User: The target is a neo-calmodulin-like protein from Haliotis.

Target sequence: MDENQLRQSEESAQDEVWRRAFQMFDKDNDGTISLHELGSVLRSLNYNPTQKHVSEAAKRLDRDGNGKCDFEDFRSFMKETKQSLPHKEDFQDVMLRAFKTFDRDGNKFIDRKEIQGVLTSLGECLSEAELDYMMKYADLNGDGKIDYEEFVNLCLQPCL

Starting minibinder: SEVEKYIRAAEALMAVFAQQISNLRQLIADGHDTPRVREFLRIAENFYKFLELLRAIYMRILRRQRAEEANQ

Co-folded model of the target and the binder:
């Protein structure tokens, strides 16, 4: 795939994510959302905007003074501002790098053997009960492993 | 040190999950209380607790290592 085709594919995928989130808040299916919901739309896309930023953005997006915006205006806003907000691509990179620290064999899982192996190399050893207690919080599927890519994949979708 | 690397990794993940917990709680407070939001929130809270426990163990190891260095 050449660079132009890759860029096109990434833009289409991003538009689809933004369109799905926008549609969740388009109550009347009229192609517009209330700007009162702008903060919730951004949060559903895993951004953490300040109230001030949301207020300023809503003011800019409300070109007609009717308190609503269409998807095209929303899309232009997102393209312009996504780099200045904390968003899930930044969180994804942090998560993958940090989880790789614990996943020494690179199999994309962290299991109790790997946890205990690291602790033993540092002069510590947990009982089986202590490991069981810890693993119950992180074992999403009940299979005895921490599948950290599963959480990353959940964060790629709007959370509503 | 090696243990400090593990502490930093746990802290980085805790910050991500804390941010997600805050976002999800705000969505619920704003009236968007859905099964998907609740599922994400439960998962994020559980991972945060796991990391908190793991970090506490690595901190204990670090304190022991520093105490041993001070006695040399």
């Amino acid at each position: 795939m050449d660079e132009n085709q890759l860029r096109q594919s990434e833009e289409s995928a991003q538009d689809e994510v933004w369109r799905r989130a926008f549609q969740m808040f388009d109550k009347d299916n009229d192609g517009t959302i209330s700007l009162h919901e702008l903060g919730s739309v951004l949060r559903s896309l895993n951004y953490n905007p300040t109230q001030k930023h949301v207020s300023e953005a809503a003011k800019r997006l409300d070109r007609d003074g009717n308190g609503k915006c269409d998807f095209e205006d929303f899309r232009s806003f997102m393209k312009e501002t996504k780099q200045s907000l904390p968003h899930k691509e930044d969180f994804q990179d942090v998560m993958l790098r940090a989880f790789k620290t614990f996943d020494r064999d690179g199999n994309k899982f962290i299991d109790r053997k790997e946890i205990q192996g690291v602790l033993t190399s540092l002069g510590e050893c947990l009982s089986e009960a202590e490991l069981d207690y810890m693993m119950k919080y992180a074992d999403l599927n009940g299979d005895g492993k921490i599948d950290y890519e599963e959480f990353v994949n959940l964060c790629l979708q709007p959370c509503l | 040190s090696e243990v400090e690397k593990y502490i930093r990794a746990a802290e980085a993940l805790m910050a991500v999950f804390a941010q997600q917990i805050s976002n999800l709680r705000q969505l619920i407070a704003d009236g968007h209380d859905t099964p998907r939001v609740r599922e994400f929130l439960r998962i994020a809270e559980n991972f945060y607790k796991f990391l908190e426990l793991l970090r506490a163990i690595y901190m204990r190891i670090l304190r022991r290592q520093r105490a041993e260095e001070a006695n040399q």

Model: The structures are models, so every effect on binding is a prediction rather than a measurement.

User: The binder's N46, in its second helix, rests against the target's Y137. What does N46D do?

Model: Predicted affinity decreases sharply from the starting design. The mutant has no reliable modelled pose, so its contacts cannot be read. Aspartate is nearly the size of asparagine, which suggests that this spot tolerates the negative charge, or the loss of the amide, poorly.

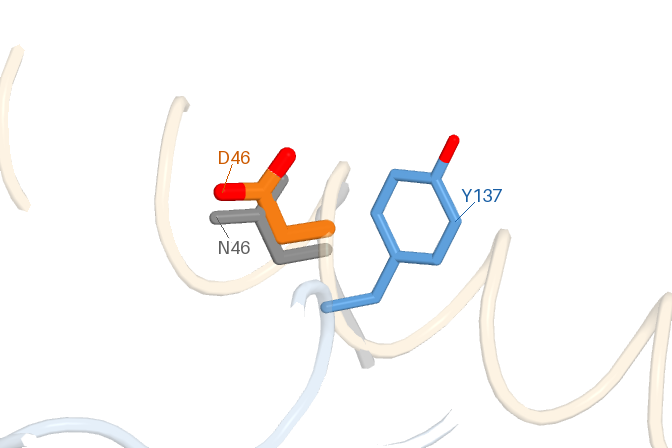
The N46D change beside the target's Y137, with the old side chain in gray, the new one in orange and target residues in blue. Each close-up shows one of several predicted models, with close polar atoms joined by dashes; some don't hold up in repeat predictions, and the text doesn't count them.

User: Further along that helix, I57 touches the target's L119, L126 and M134. How does I57L fare?

Model: It underperforms the starting design in silico. Leucine meets the same residues, while the binder's E2 loses touch with the target's L122. The local contacts do not explain the drop, though side-chain shape may matter here.

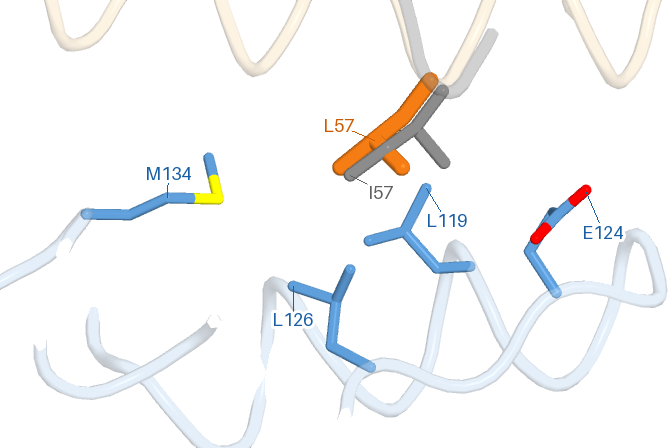
I57L with the target's L119, E124, L126 and M134.

User: And I57P, replacing the same isoleucine against L119, L126 and M134?

Model: This mutant is favored by the calculation and becomes the current lead. Proline keeps L119 and L126 but gives up M134. Elsewhere, the binder's L54 gains the target's I115, and its N23 gains the target's R43. Proline usually disturbs a helix, but a compact residue or a small bend may let the neighbors settle more closely.

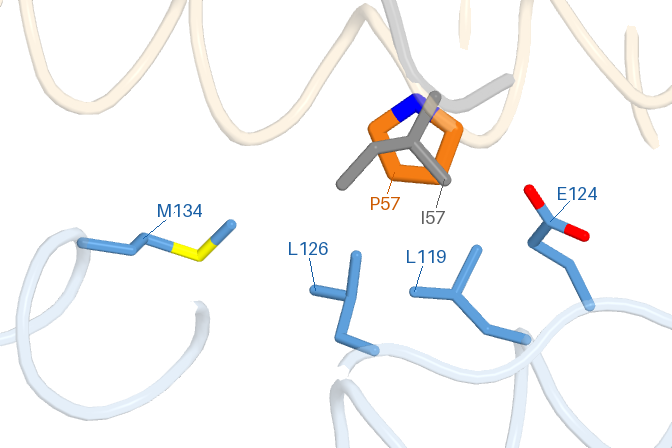
I57P among the target's L119, E124, L126 and M134.

User: One turn on, the binder's I61 lies against the target's L122 and E124. What about I61F?

Model: It is expected to be a weaker binder than the current lead. The ring touches L122 but not E124, and the binder's E2 and Y6 both lose L122. Phenylalanine may be too bulky for a spot where both helices gather around that leucine.

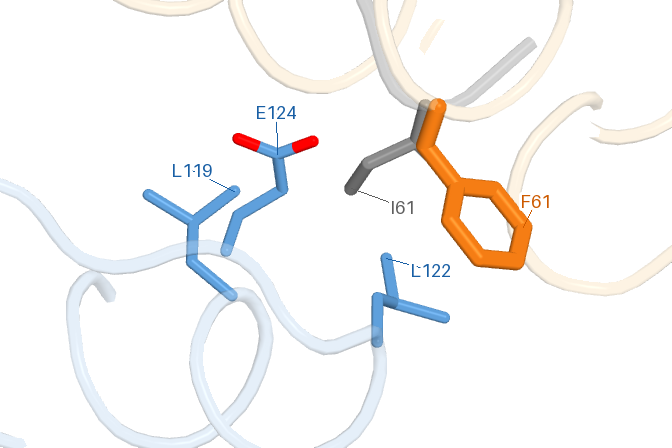
I61F with the target's L119, L122 and E124.

User: In the binder's first helix, F17 contacts the target's M95, F151 and C155. What happens with F17L?

Model: Predicted affinity is essentially unchanged, so the lead keeps F17. Leucine retains only F151, while the binder's F47 picks up the target's L140. A smaller hydrophobic side chain appears to suffice here.

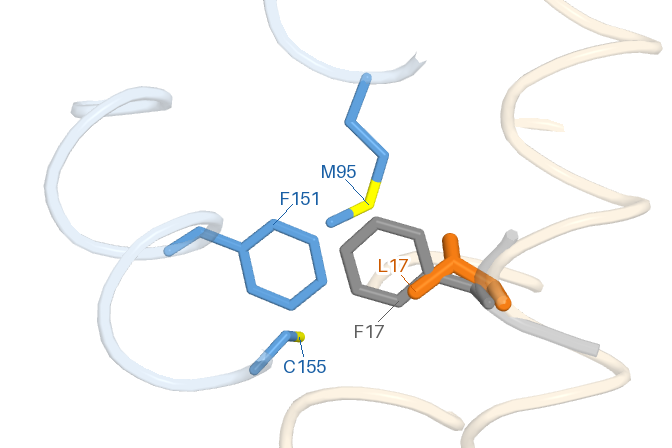
F17L with the target's M95, F151 and C155.

User: The binder's A10 only grazes the target's F102. How does A10M compare?

Model: It comes out level with the current lead in silico and is not kept. Methionine does settle against F102, but the binder's Y58 loses that residue, and its Y6 and L54 lose the target's L122 and I115. The longer side chain seems to trade one set of contacts for another.

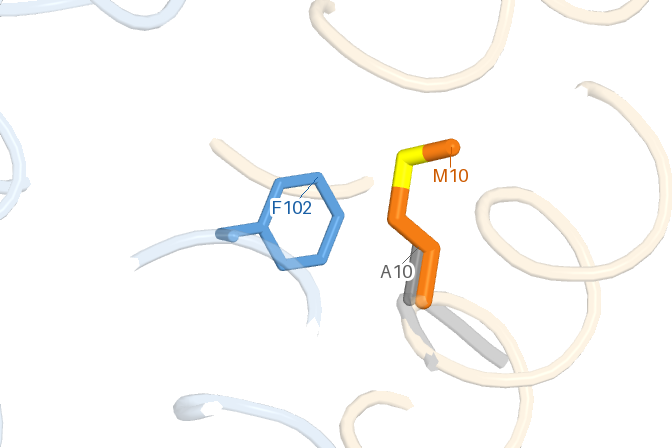
A10M beside the target's F102.

User: Late in the binder's second helix, R64 forms a salt bridge with the target's E124 and a hydrogen bond to the backbone of G123. What does R64N do?

Model: The calculation has no real preference, and R64 stays. Asparagine makes no lasting contact with the target. The lost interactions may be worth little because water competes for them, and the binder's R60 also pairs with E124.

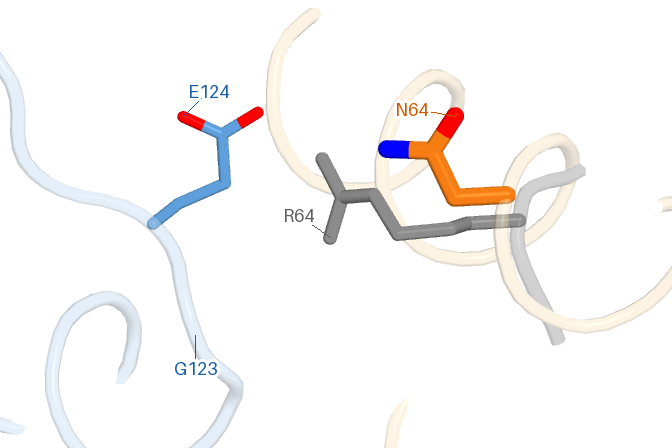
R64N near the target's G123 and E124.

User: Back in the first helix, the binder's L24 touches the target's C159. What about L24K?

Model: It outperforms the current lead in silico and takes its place, so later mutants carry both I57P and L24K. Lysine still lies against C159 and adds a hydrogen bond to the target's N46. The binder's L27 and F50 also gain the target's R43 and Y137, respectively. Lysine probably suits this spot because its carbon chain preserves the packing while its amine reaches a polar partner.

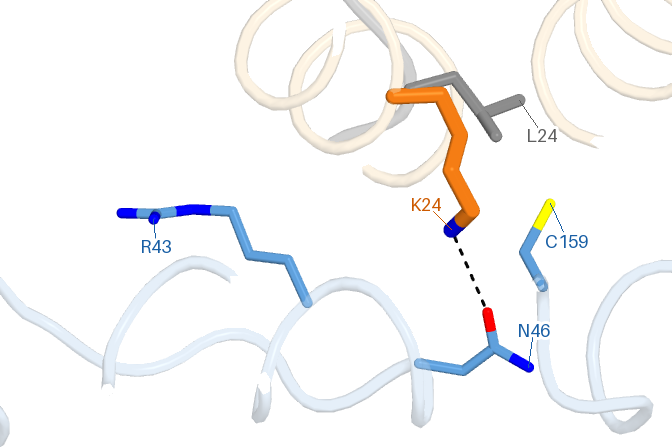
L24K with the target's R43, N46 and C159.

User: The binder's Y58, in the second helix, sits among the target's F102, V118, L119 and L122. How does Y58W do?

Model: The change is computed to be unfavorable. Tryptophan holds F102 and L119 but loses V118 and L122, and the binder's R64 no longer bonds to the target's G123. The larger ring probably fits this hydrophobic pocket less well than tyrosine.

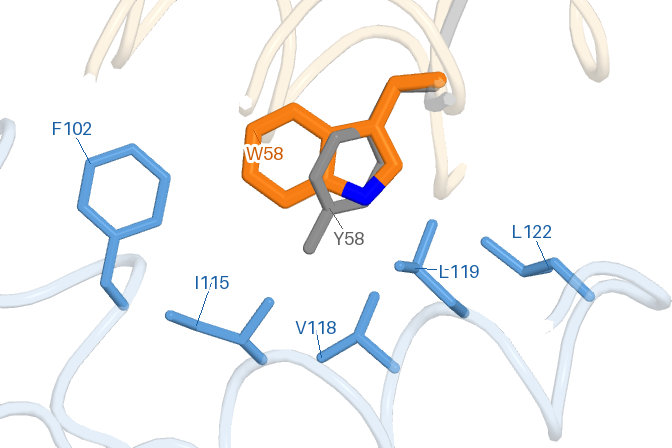
Y58W with the target's F102, I115, V118, L119 and L122.

User: And Y58E, for that same tyrosine among F102, V118, L119 and L122?

Model: Predicted affinity decreases relative to the current lead. Glutamate finds no stable partner, and the binder's nearby L54, P57 and I61 lose the target's I115, L126 and L122, respectively. A charged group is a poor match for nonpolar surroundings. Taken with tryptophan, this suggests the pocket selects for both shape and hydrophobicity.

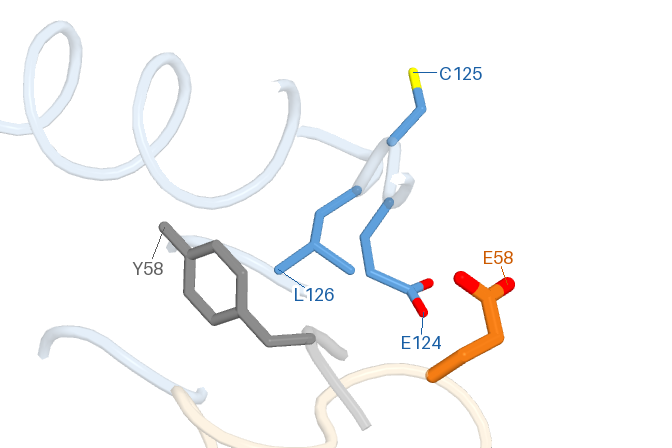
Y58E with the target's E124, C125 and L126, the old binder overlaid on the new pose.

User: Q19, in the binder's first helix, leans on the target's N48. What is the effect of Q19G?

Model: The calculation disfavors it. Glycine makes a backbone hydrogen bond to N48, but the side-chain packing is gone, and contacts farther away are both gained and lost. Glycine's flexibility may also make the helix less stable.

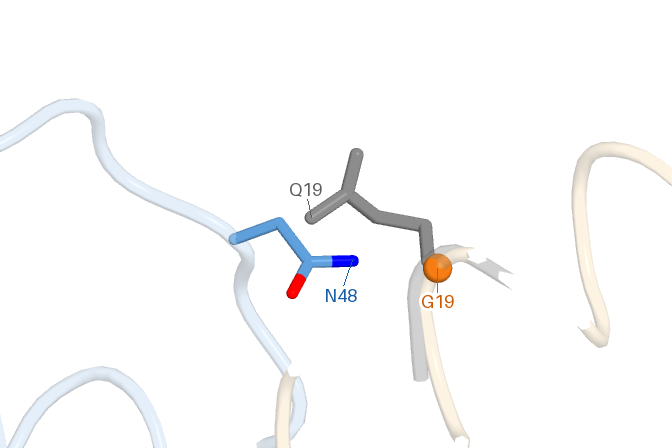
Q19G beside the target's N48.

User: Earlier in that helix, A9 sits against the target's A98, T101 and F102. What about A9V?

Model: This mutant underperforms the current lead in silico. Valine touches the same residues, but the binder's L13 trades the target's F99 for V94, and its V3 loses the target's L122. The added bulk may nudge the helix out of a close fit.

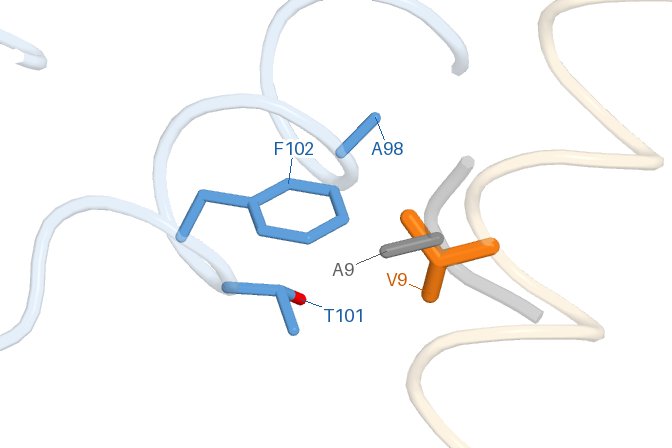
A9V with the target's A98, T101 and F102.

User: The binder's F40, in the second helix, rests on the target's L154 and C159. How does F40K fare?

Model: A weaker binder is expected. Lysine keeps C159 and forms hydrogen bonds to the backbone of the target's L154 and Q157. However, neither it nor the binder's I43 now packs against L154. The polar bonds apparently fail to make up for the lost hydrophobic cover.

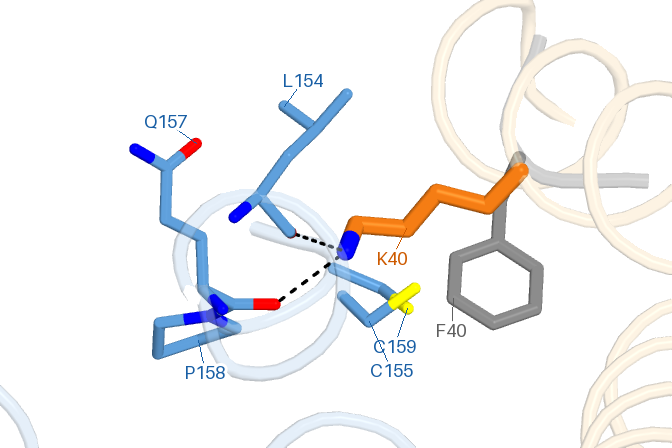
F40K with the target's L154, C155, Q157, P158 and C159.

User: Returning to the binder's N46, against the target's Y137, what does N46L do?

Model: It is computed to be strongly unfavorable. The binder shifts on the target, and leucine lands on the target's E130 and Y133 instead of Y137. The binder's V3 and Y6 lose the target's L122 and V118. Since charged and nonpolar replacements of similar size both fare badly, the neutral amide may help set the pose, though the contacts do not show how.

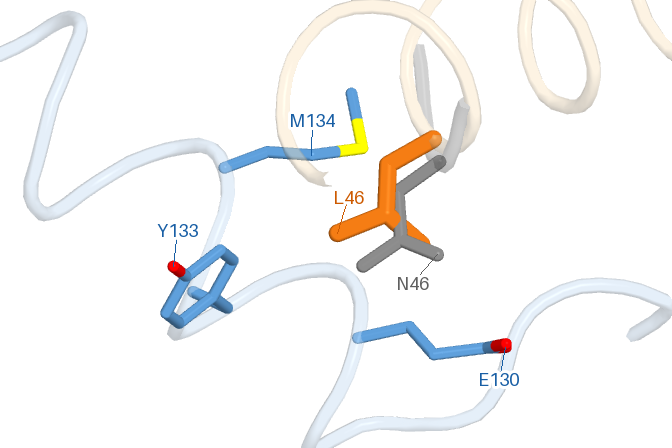
N46L with the target's E130, Y133 and M134, the old binder overlaid on the new pose.

User: Near the start of the binder, V3 touches the target's L122. What about V3L?

Model: Predicted affinity holds about steady, and the lead keeps V3. Leucine only brushes L122, so this contact at the tip of the helix probably contributes little.

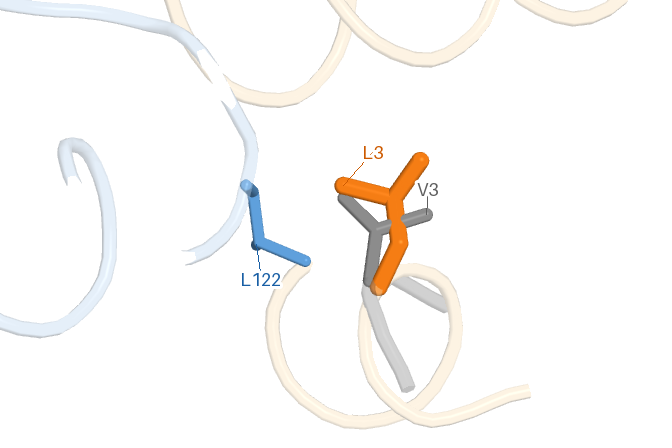
V3L beside the target's L122.

User: What if the binder's A9, against the target's A98, T101 and F102, takes the change A9K?

Model: That mutant is disfavored by the calculation. Lysine keeps the same partners, and the binder's H32 and R36 gain contacts with the end of the target chain, so the contacts offer no clear explanation. With valine also unfavorable, the simplest inference is that this position prefers a small side chain.

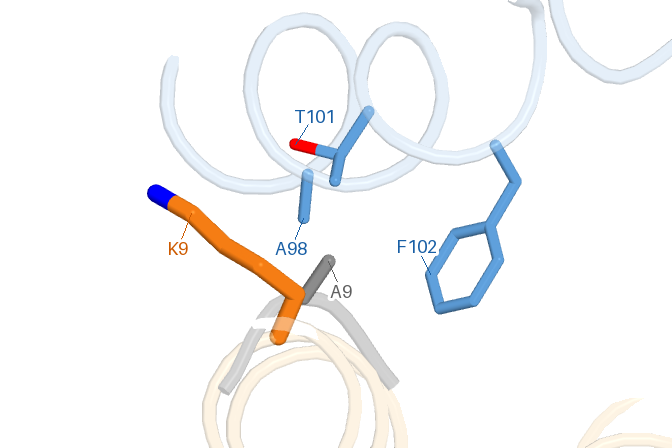
A9K with the target's A98, T101 and F102.

User: The binder's A44, in the second helix, has no consistent contact with the target. How does A44K do?

Model: It is expected to bind about as well as the current lead and is not carried forward. Lysine reaches the target's C155, lying against it and hydrogen bonding to its backbone, while the binder's I43 loses the target's L154. Gains and losses may roughly cancel.

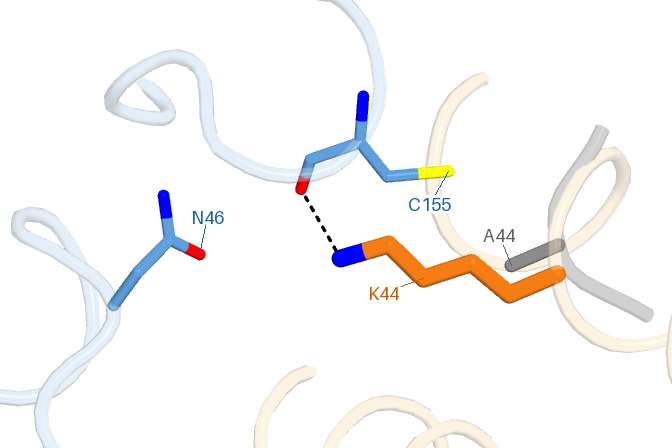
A44K with the target's N46 and C155.

User: Which design is best overall?

Model: The one carrying I57P and L24K. It has a confidently modelled interface and far outperforms the starting design in silico.

Final sequence: SEVEKYIRAAEALMAVFAQQISNKRQLIADGHDTPRVREFLRIAENFYKFLELLRAPYMRILRRQRAEEANQ

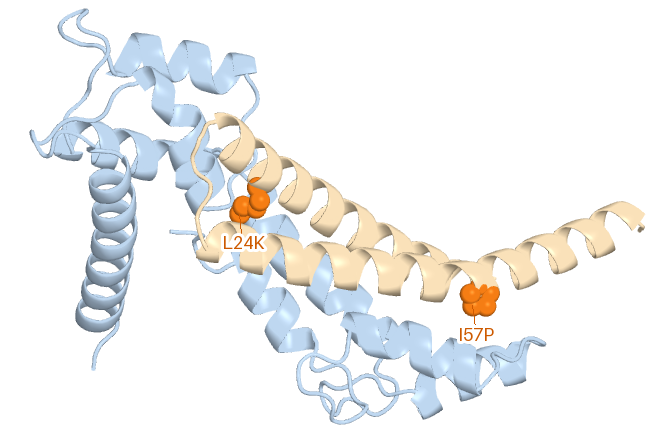
The final complex, with the target in pale blue, the binder in pale orange and the changed side chains, K24 and P57, as orange spheres.

User: What does this target want from a binder?

Model: The predictions favor a largely hydrophobic face spread over both helices. The binder's Y58 fills the pocket of the target's F102, V118, L119 and L122, and binder F40 covers the target's L154 and C159. The binder's Y6, L13, F47, F50, L53 and L54 also make much of the modelled interface, though no mutant tests them.

Fit appears to matter more than bulk. On the binder, the calculation prefers alanine at 9, proline at 57 and isoleucine over phenylalanine at 61. Polar residues are favored at particular spots: lysine at 24 reaching the target's N46, glutamine at 19 against the target's N48, and asparagine at 46 against the target's Y137. Binder positions 3, 10, 17, 44 and 64 accept the changes tried with little predicted effect.

The predictions argue against charged residues at binder positions 40 and 58, larger side chains at 9, 58 and 61, glycine at 19 and, most strongly, aspartate or leucine at 46.